Minibinder design against a Streptomyces tail terminator

The target was a tail terminator from Streptomyces, or possibly one domain of it. Its binding site was a surface of beta strands bordered by loops.

Target sequence: MTAYLLPDSEAIVIEAVGVYLDKEFGVKPTIRVAMPNDWYDLFPLVMIRKSSGTARDSNHLDAGVFTVHAFHNSRREASLLARQVRASLKAACTERFRSKSEPGNPGLSHFKEVTGPLYSPGDTQLNHPDVHRFVASYIVHSHR

Starting binder, 63 residues: SGERARALRALTQEAAREVRQNAGSLDDLADIVQKWQPIFEARGFTYDFAPVVFELIEAFDNR

Predicted complex (target, then binder):
């Protein structure tokens, strides 16, 4: 085969975070790649988006920056959720998690923090005082 | 607030220039972001830094 399709790295990351949040901490937040219309009703909510990506080897490895938003109804709970996501993603990369849902069982490796969880209330807090968000960004590699 | 907004924008532009000039890899981007985080905090921009990181990622993509 002379053409290769790199795996859907957002899908792998979402799956890994869900698996490790449950396994390591017994929590099952809503996890999405985009903000749903009813997002205020979905807390605890984790939104993960690939913010940048550069293939280091276009056939084998995808390196990306993933921005994680952790939402909850209190600052303490949002902070905890954000730290749990960080720990889960780091563990998944360290343990070489392999996706069960993506074709070819692609895996994760390499974990580097761009920035850890930062409290980022934004403009939404002016109208929604019980909405709290922490934002973090991580480099993660994915491969077949 | 106009003065603060201009200072934040100016500082962000300095950081973005360093990213465009010096980041040859995603790991370099991470190191630059970590360098700049305390600088923004010292200037009173702690809660503004998450949006700044997004701008630095875009600067990397557009280098």
């Amino acid at each position: 085969m002379t053409a290769y399709l790199l795996p859907d790295s957002e899908a792998i990351v979402i799956e890994a975070v869900g698996v490790y949040l449950d396994k390591e901490f017994g929590v099952k937040p809503t996890i999405r790649v985009a903000m749903p219309n009813d997002w205020y009703d979905l807390f605890p909510l984790v939104m993960i988006r690939k913010s940048s990506g550069t293939a280091r080897d276009s056939n084998h490895l995808d390196a990306g920056v993933f921005t994680v938003h952790a939402f909850h109804n209190s600052r303490r709970e949002a902070s905890l959720l954000a730290r749990q996501v960080r720990a889960s993603l780091k563990a998944a990369c360290t343990e070489r998690f392999r996706s069960k849902s993506e074709p070819g069982n692609p895996g994760l490796s390499h974990f580097k923090e761009v920035t850890g969880p930062l409290y980022s209330p934004g403009d939404t807090q002016l109208n929604h005082p019980d909405v709290h968000r922490f934002v973090a960004s991580y480099i993660v590699h994915s491969h077949r | 607030s106009g003065e603060r907004a201009r200072a934040l924008r100016a500082l962000t532009q300095e950081a973005a220039r360093e990213v465009r000039q010096n980041a040859g890899s995603l790991d370099d981007l991470a190191d630059i972001v970590q360098k700049w985080q305390p600088i923004f905090e010292a200037r009173g921009f702690t809660y503004d830094f998450a949006p700044v990181v997004f701008e630095l990622i875009e600067a990397f993509d557009n280098r």

The binder's helix 2 lay against the target strands carrying V65, K112, V114 and I139, while helix 3 reached from target S52 to the loop holding L118 and Y119. Every structure and effect described here was computed, and none was measured. Each step applied one or more swaps to the binder, starting from the best design so far.

1. Q37->E, A50->M and I57->S were together predicted to bind far worse and were dropped. Binder Q37 had hydrogen-bonded to target T115, A50 had grazed target L118, S120 and V135, and I57 had rested on target S52. No reliable bound arrangement emerged, so crowding by methionine and lost isoleucine packing were only possible explanations.

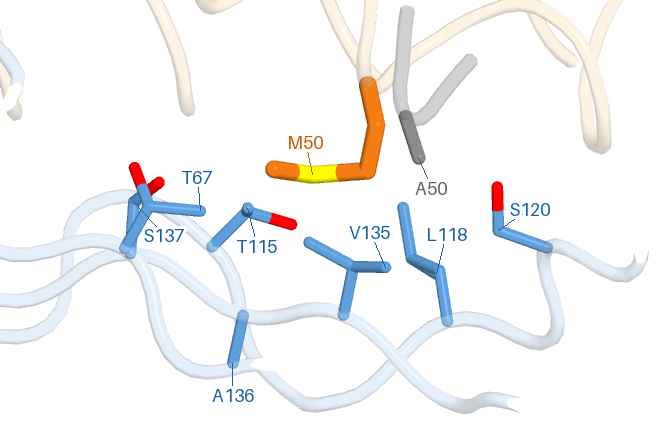
A50->M near target L118, S120 and V135, with the old side chain gray, the new one orange and target residues blue. Only one of the repeated predictions is pictured each time, with dashes for its possible hydrogen bonds; the text goes by what most predictions agree on, which may be fewer bonds.

2. With Q34->A, A50->K and I57->Y, predicted binding was far worse, and the starting design stayed. Alanine could not keep Q34's hydrogen bond to the backbone of target E113, and the other swaps added bulk at the interface. The variant had no dependable placement, and no swap could be singled out.

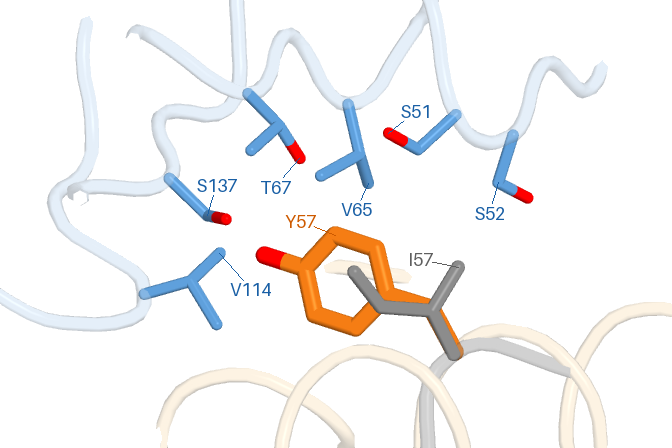
I57->Y, overlaid on the earlier design's pose, near target S51, S52 and V65.

3. Q34->I alone was predicted to bind far worse and was discarded. The binder no longer settled into a clear position. Isoleucine has no polar side-chain group, which suggested that the hydrogen bond to the target E113 backbone had helped anchor helix 2.

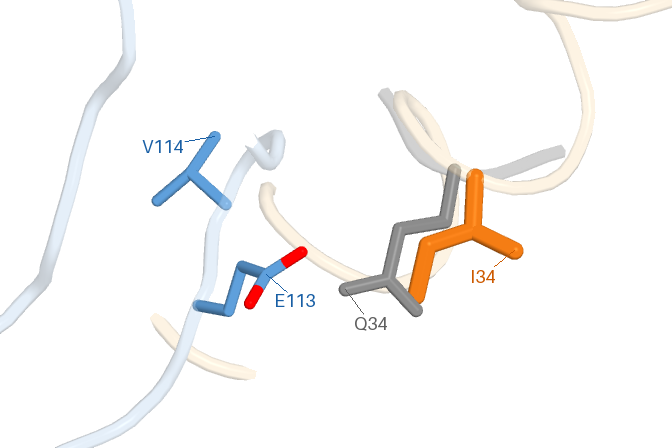
Q34->I beside target E113 and V114.

4. The combination of L26->I, A30->Y and D61->L was predicted to bind far worse and was not kept. Binder L26 had nestled against target A63, G64, V65 and I139, A30 had sat on target K112 and V114, and D61 had hydrogen-bonded to target S52. Tyrosine may have been too large for alanine's place, but there was no trustworthy complex to check.

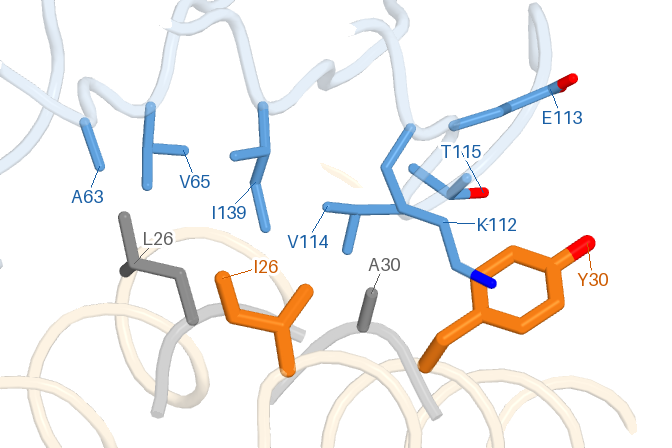
L26->I and A30->Y near target V65, K112, V114 and I139.

5. Q37->L, Y47->E and P51->G were predicted to bind better, and all were carried forward. Binder position 37 traded its hydrogen bond to target T115 for nonpolar contact with L118, while position 47 shifted from target Y119 to P121. Position 51 made no lasting contact before or after, and binder D61 gained a hydrogen bond to target T54. Pairing two leucines plausibly helped, though no swap was tested alone.

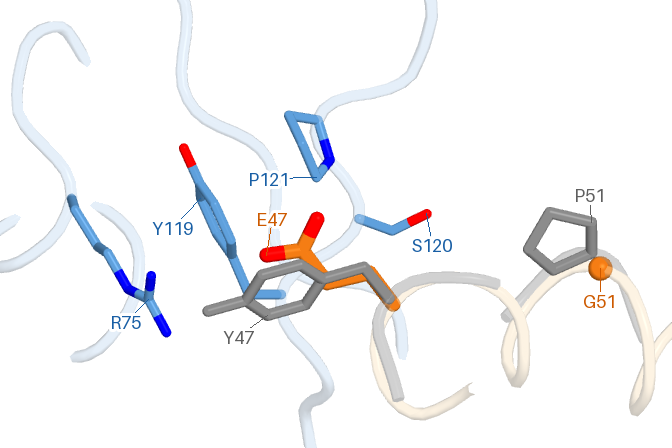
Y47->E and P51->G with target Y119, S120 and P121.

6. A50->P improved predicted binding and joined the best design so far. Alanine had leaned on target V135, whereas proline fitted against L118 and S120 as well. Binder E47 also gained a backbone hydrogen bond to target S120. The compact, rigid ring probably filled space and steadied the early part of helix 3 against the target loop.

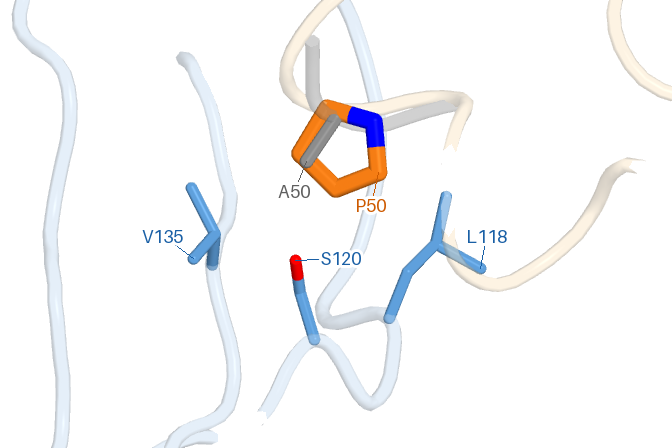
A50->P beside target L118, S120 and V135.

7. R9->F, D48->Q and F60->Y left predicted binding about the same and were not adopted. Binder positions 9 and 48 had no persistent target contact, and either ring at 60 only brushed target R56. Binder E47 lost a contact it had by then with target Y119, at no evident net cost.

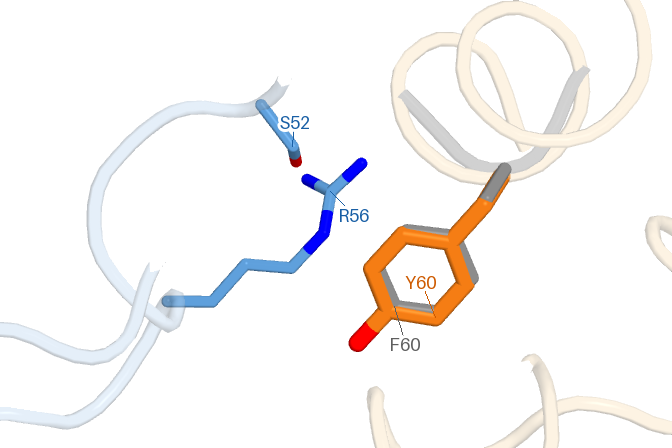
F60->Y near target S52 and R56.

8. A variant with A30->L, Q34->Y and I57->N was predicted to bind far worse and was set aside. It could not be placed with any certainty. Replacing Q34 might have sufficed, as in step 3, but leucine also added bulk facing target K112 and V114, and polar asparagine replaced a side chain seated on target S51, S52 and V65.

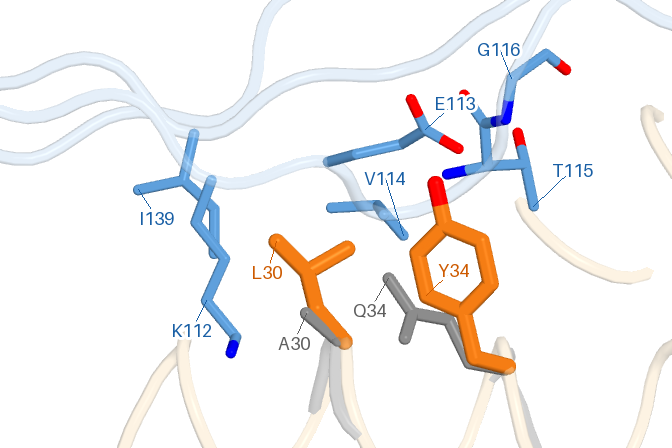
A30->L and Q34->Y, overlaid on the earlier design's pose, near target K112, E113 and V114.

9. After G2->S, S25->D and F60->Y, predicted binding was essentially unchanged, so none was retained. Binder position 2 in helix 1 and loop position 25 formed no regular contacts. The tyrosine only skimmed target S52 and R56, apparently too lightly to matter.

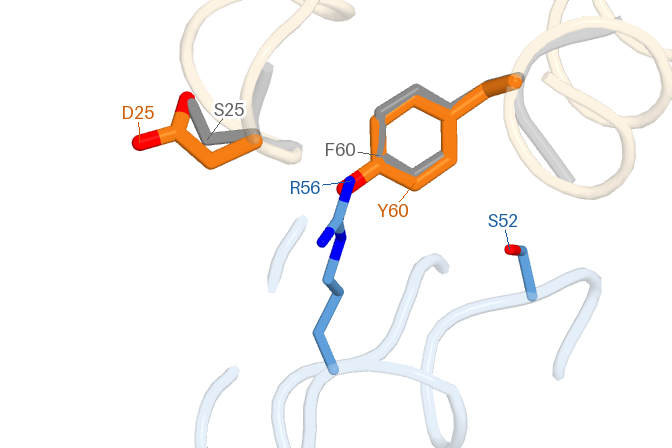
F60->Y and S25->D with target S52 and R56.

10. L26->S, D31->Y and P50->H were predicted to bind far worse and were dropped. They removed the leucine covering target V65 and I139, the salt bridge to target K112, and the proline fitted against target L118, S120 and V135. Any of these losses could have explained why no clear binding mode remained.

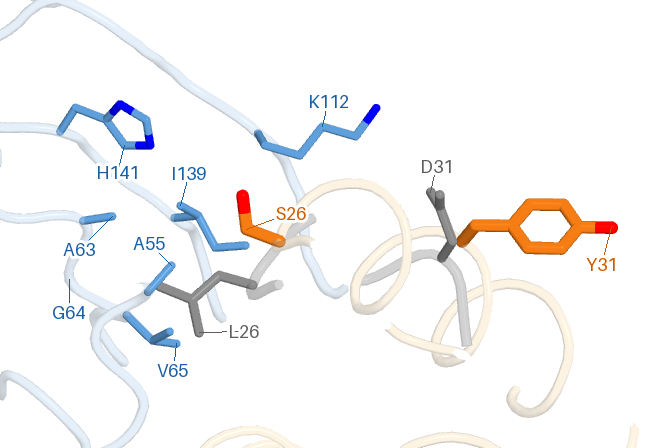
L26->S and D31->Y near target A63, V65, K112 and I139.

11. Predicted binding was far worse with Q34->M, L37->M and T46->F, which were discarded. Binder L37 and T46 had made only slight contact with target L118, while Q34 had bonded to the target E113 backbone. No reliable complex was found, but methionine's inability to donate that hydrogen bond was a likely contributor.

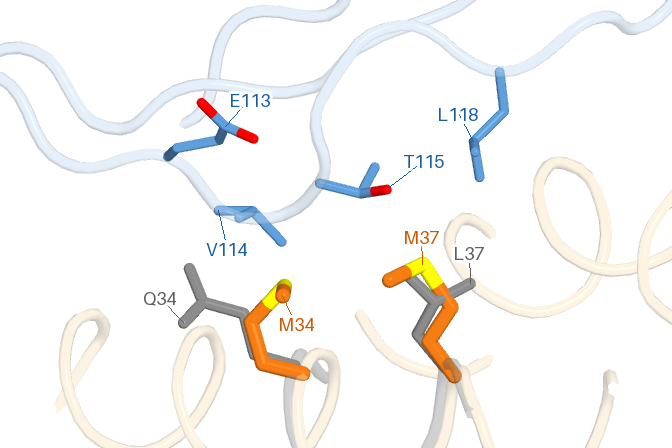
Q34->M and L37->M near target E113, T115 and L118.

12. With G2->S, Q13->M and F54->E, the binder was predicted to bind better and became the best design so far. Positions 2 and 13 in helix 1 and position 54 in helix 3 held no consistent target contact before or after, so the contacts did not explain the gain.

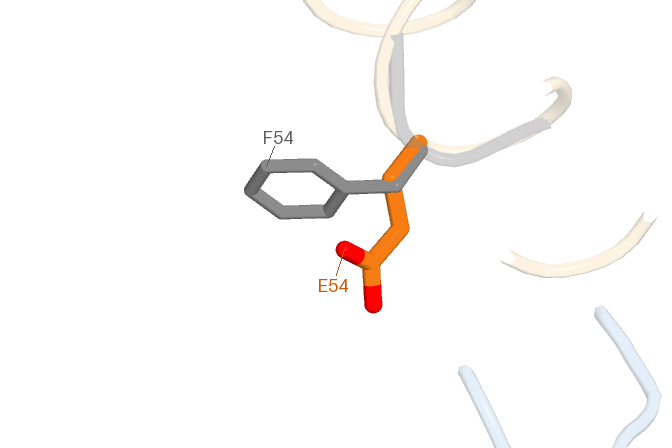
F54->E, with no target residue close enough to draw.

13. F49->N by itself was predicted to bind far worse, so phenylalanine stayed. Its ring had pressed against target L118, which asparagine hardly reached. Binder E47 also lost its contact with target Y119 and its backbone hydrogen bond to S120, and binder P50 lost its packing against target V135. The large hydrophobic ring seemed to support this whole end of the interface.

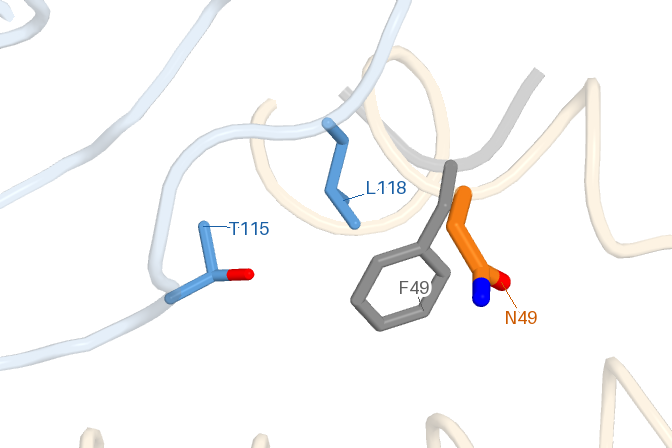
F49->N beside target T115 and L118.

14. Q21->E, D48->Q and F60->Y made little difference to predicted binding and were left out. Binder positions 21 and 48 did not engage the target steadily, and position 60 gave up only a glancing contact with target T54.

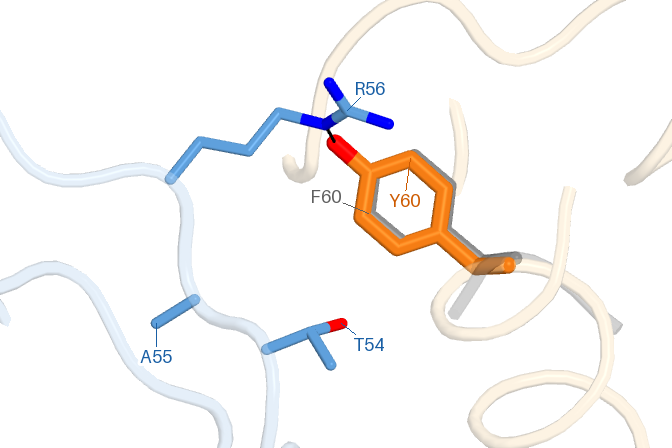
F60->Y near target T54, A55 and R56.

15. Together, D27->Y, Q34->H and P50->L were predicted to bind far worse and were rejected. Binder D27 had hydrogen-bonded to target H110 and lain against K112. The glutamine bonded to target E113 and the proline beside target V135 went at the same time, and without a credible bound structure the effects could not be separated.

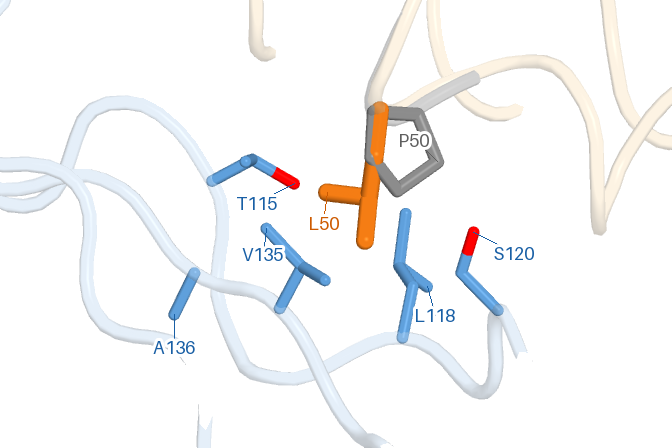
P50->L, overlaid on the earlier design's pose, near target L118, S120 and V135.

16. L26->I, V53->A and D61->S gave far worse predicted binding and were not kept. Binder I26 retained leucine's partners, and S61 still hydrogen-bonded to target S52. Binder V53 had lightly touched target V114, T115 and S137, whereas alanine reached only T115. Looser packing was possible, but these small differences did not account for so large a decline.

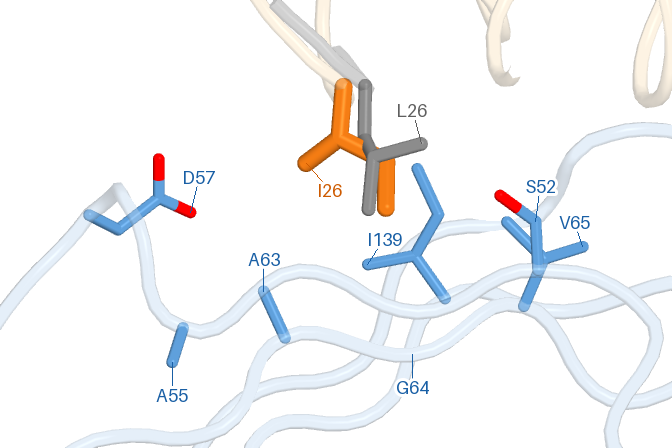
L26->I among target A63, G64, V65 and I139.

17. The binder carrying D27->H, V33->F and I57->T was predicted to bind far worse and was dropped. Position 27 lost its hydrogen bond to target H110 and only grazed K112 and I139. Binder F33 still met target V114, while T57 kept target S52 and V65 but not S51. Elsewhere, binder F49 gained target T115, but binder L26 and P50 lost target G64 and S120 respectively, suggesting a shifted fit.

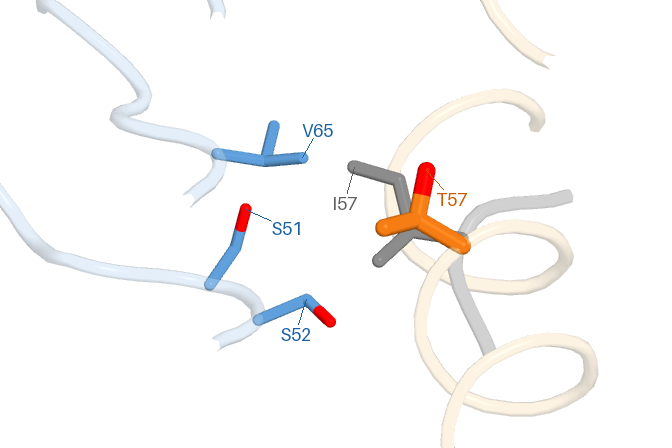
I57->T beside target S51, S52 and V65.

The overall best design came from step 12 and was predicted to bind far better than the start, with a confidently modelled interface. It carried G2->S, Q13->M, Q37->L, Y47->E, A50->P, P51->G and F54->E.

Final sequence: SSERARALRALTMEAAREVRQNAGSLDDLADIVQKWLPIFEARGFTEDFPGVVEELIEAFDNR

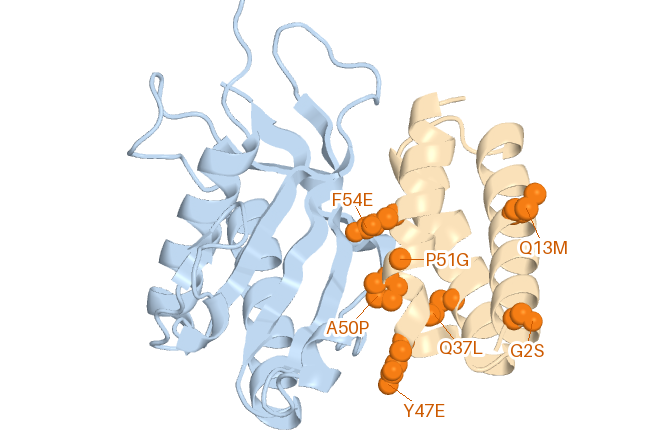
The final complex, with the target pale blue, the binder pale orange and side chains that differ from the start as orange spheres.

On binder helix 2, the predictions favored glutamine at 34, hydrogen-bonded to the target E113 backbone. Around it, the best design placed leucine at 26 on target V65 and I139, small nonpolar residues at 30 and 33 on target V114, acids at 27 and 31 facing target H110 and K112, and leucine at 37 near target L118. These surrounding positions were changed only in combinations, so their individual needs were less certain.

On helix 3, single swaps favored a large hydrophobic ring at 49 against target L118 and proline at 50 against target L118, S120 and V135. Combined swaps supported glutamate at 47 along the target loop and isoleucine at 57 on target S51, S52 and V65. The predictions argued against replacing binder Q34 or making position 49 small and polar, and more tentatively against bulky side chains at 30 or 50.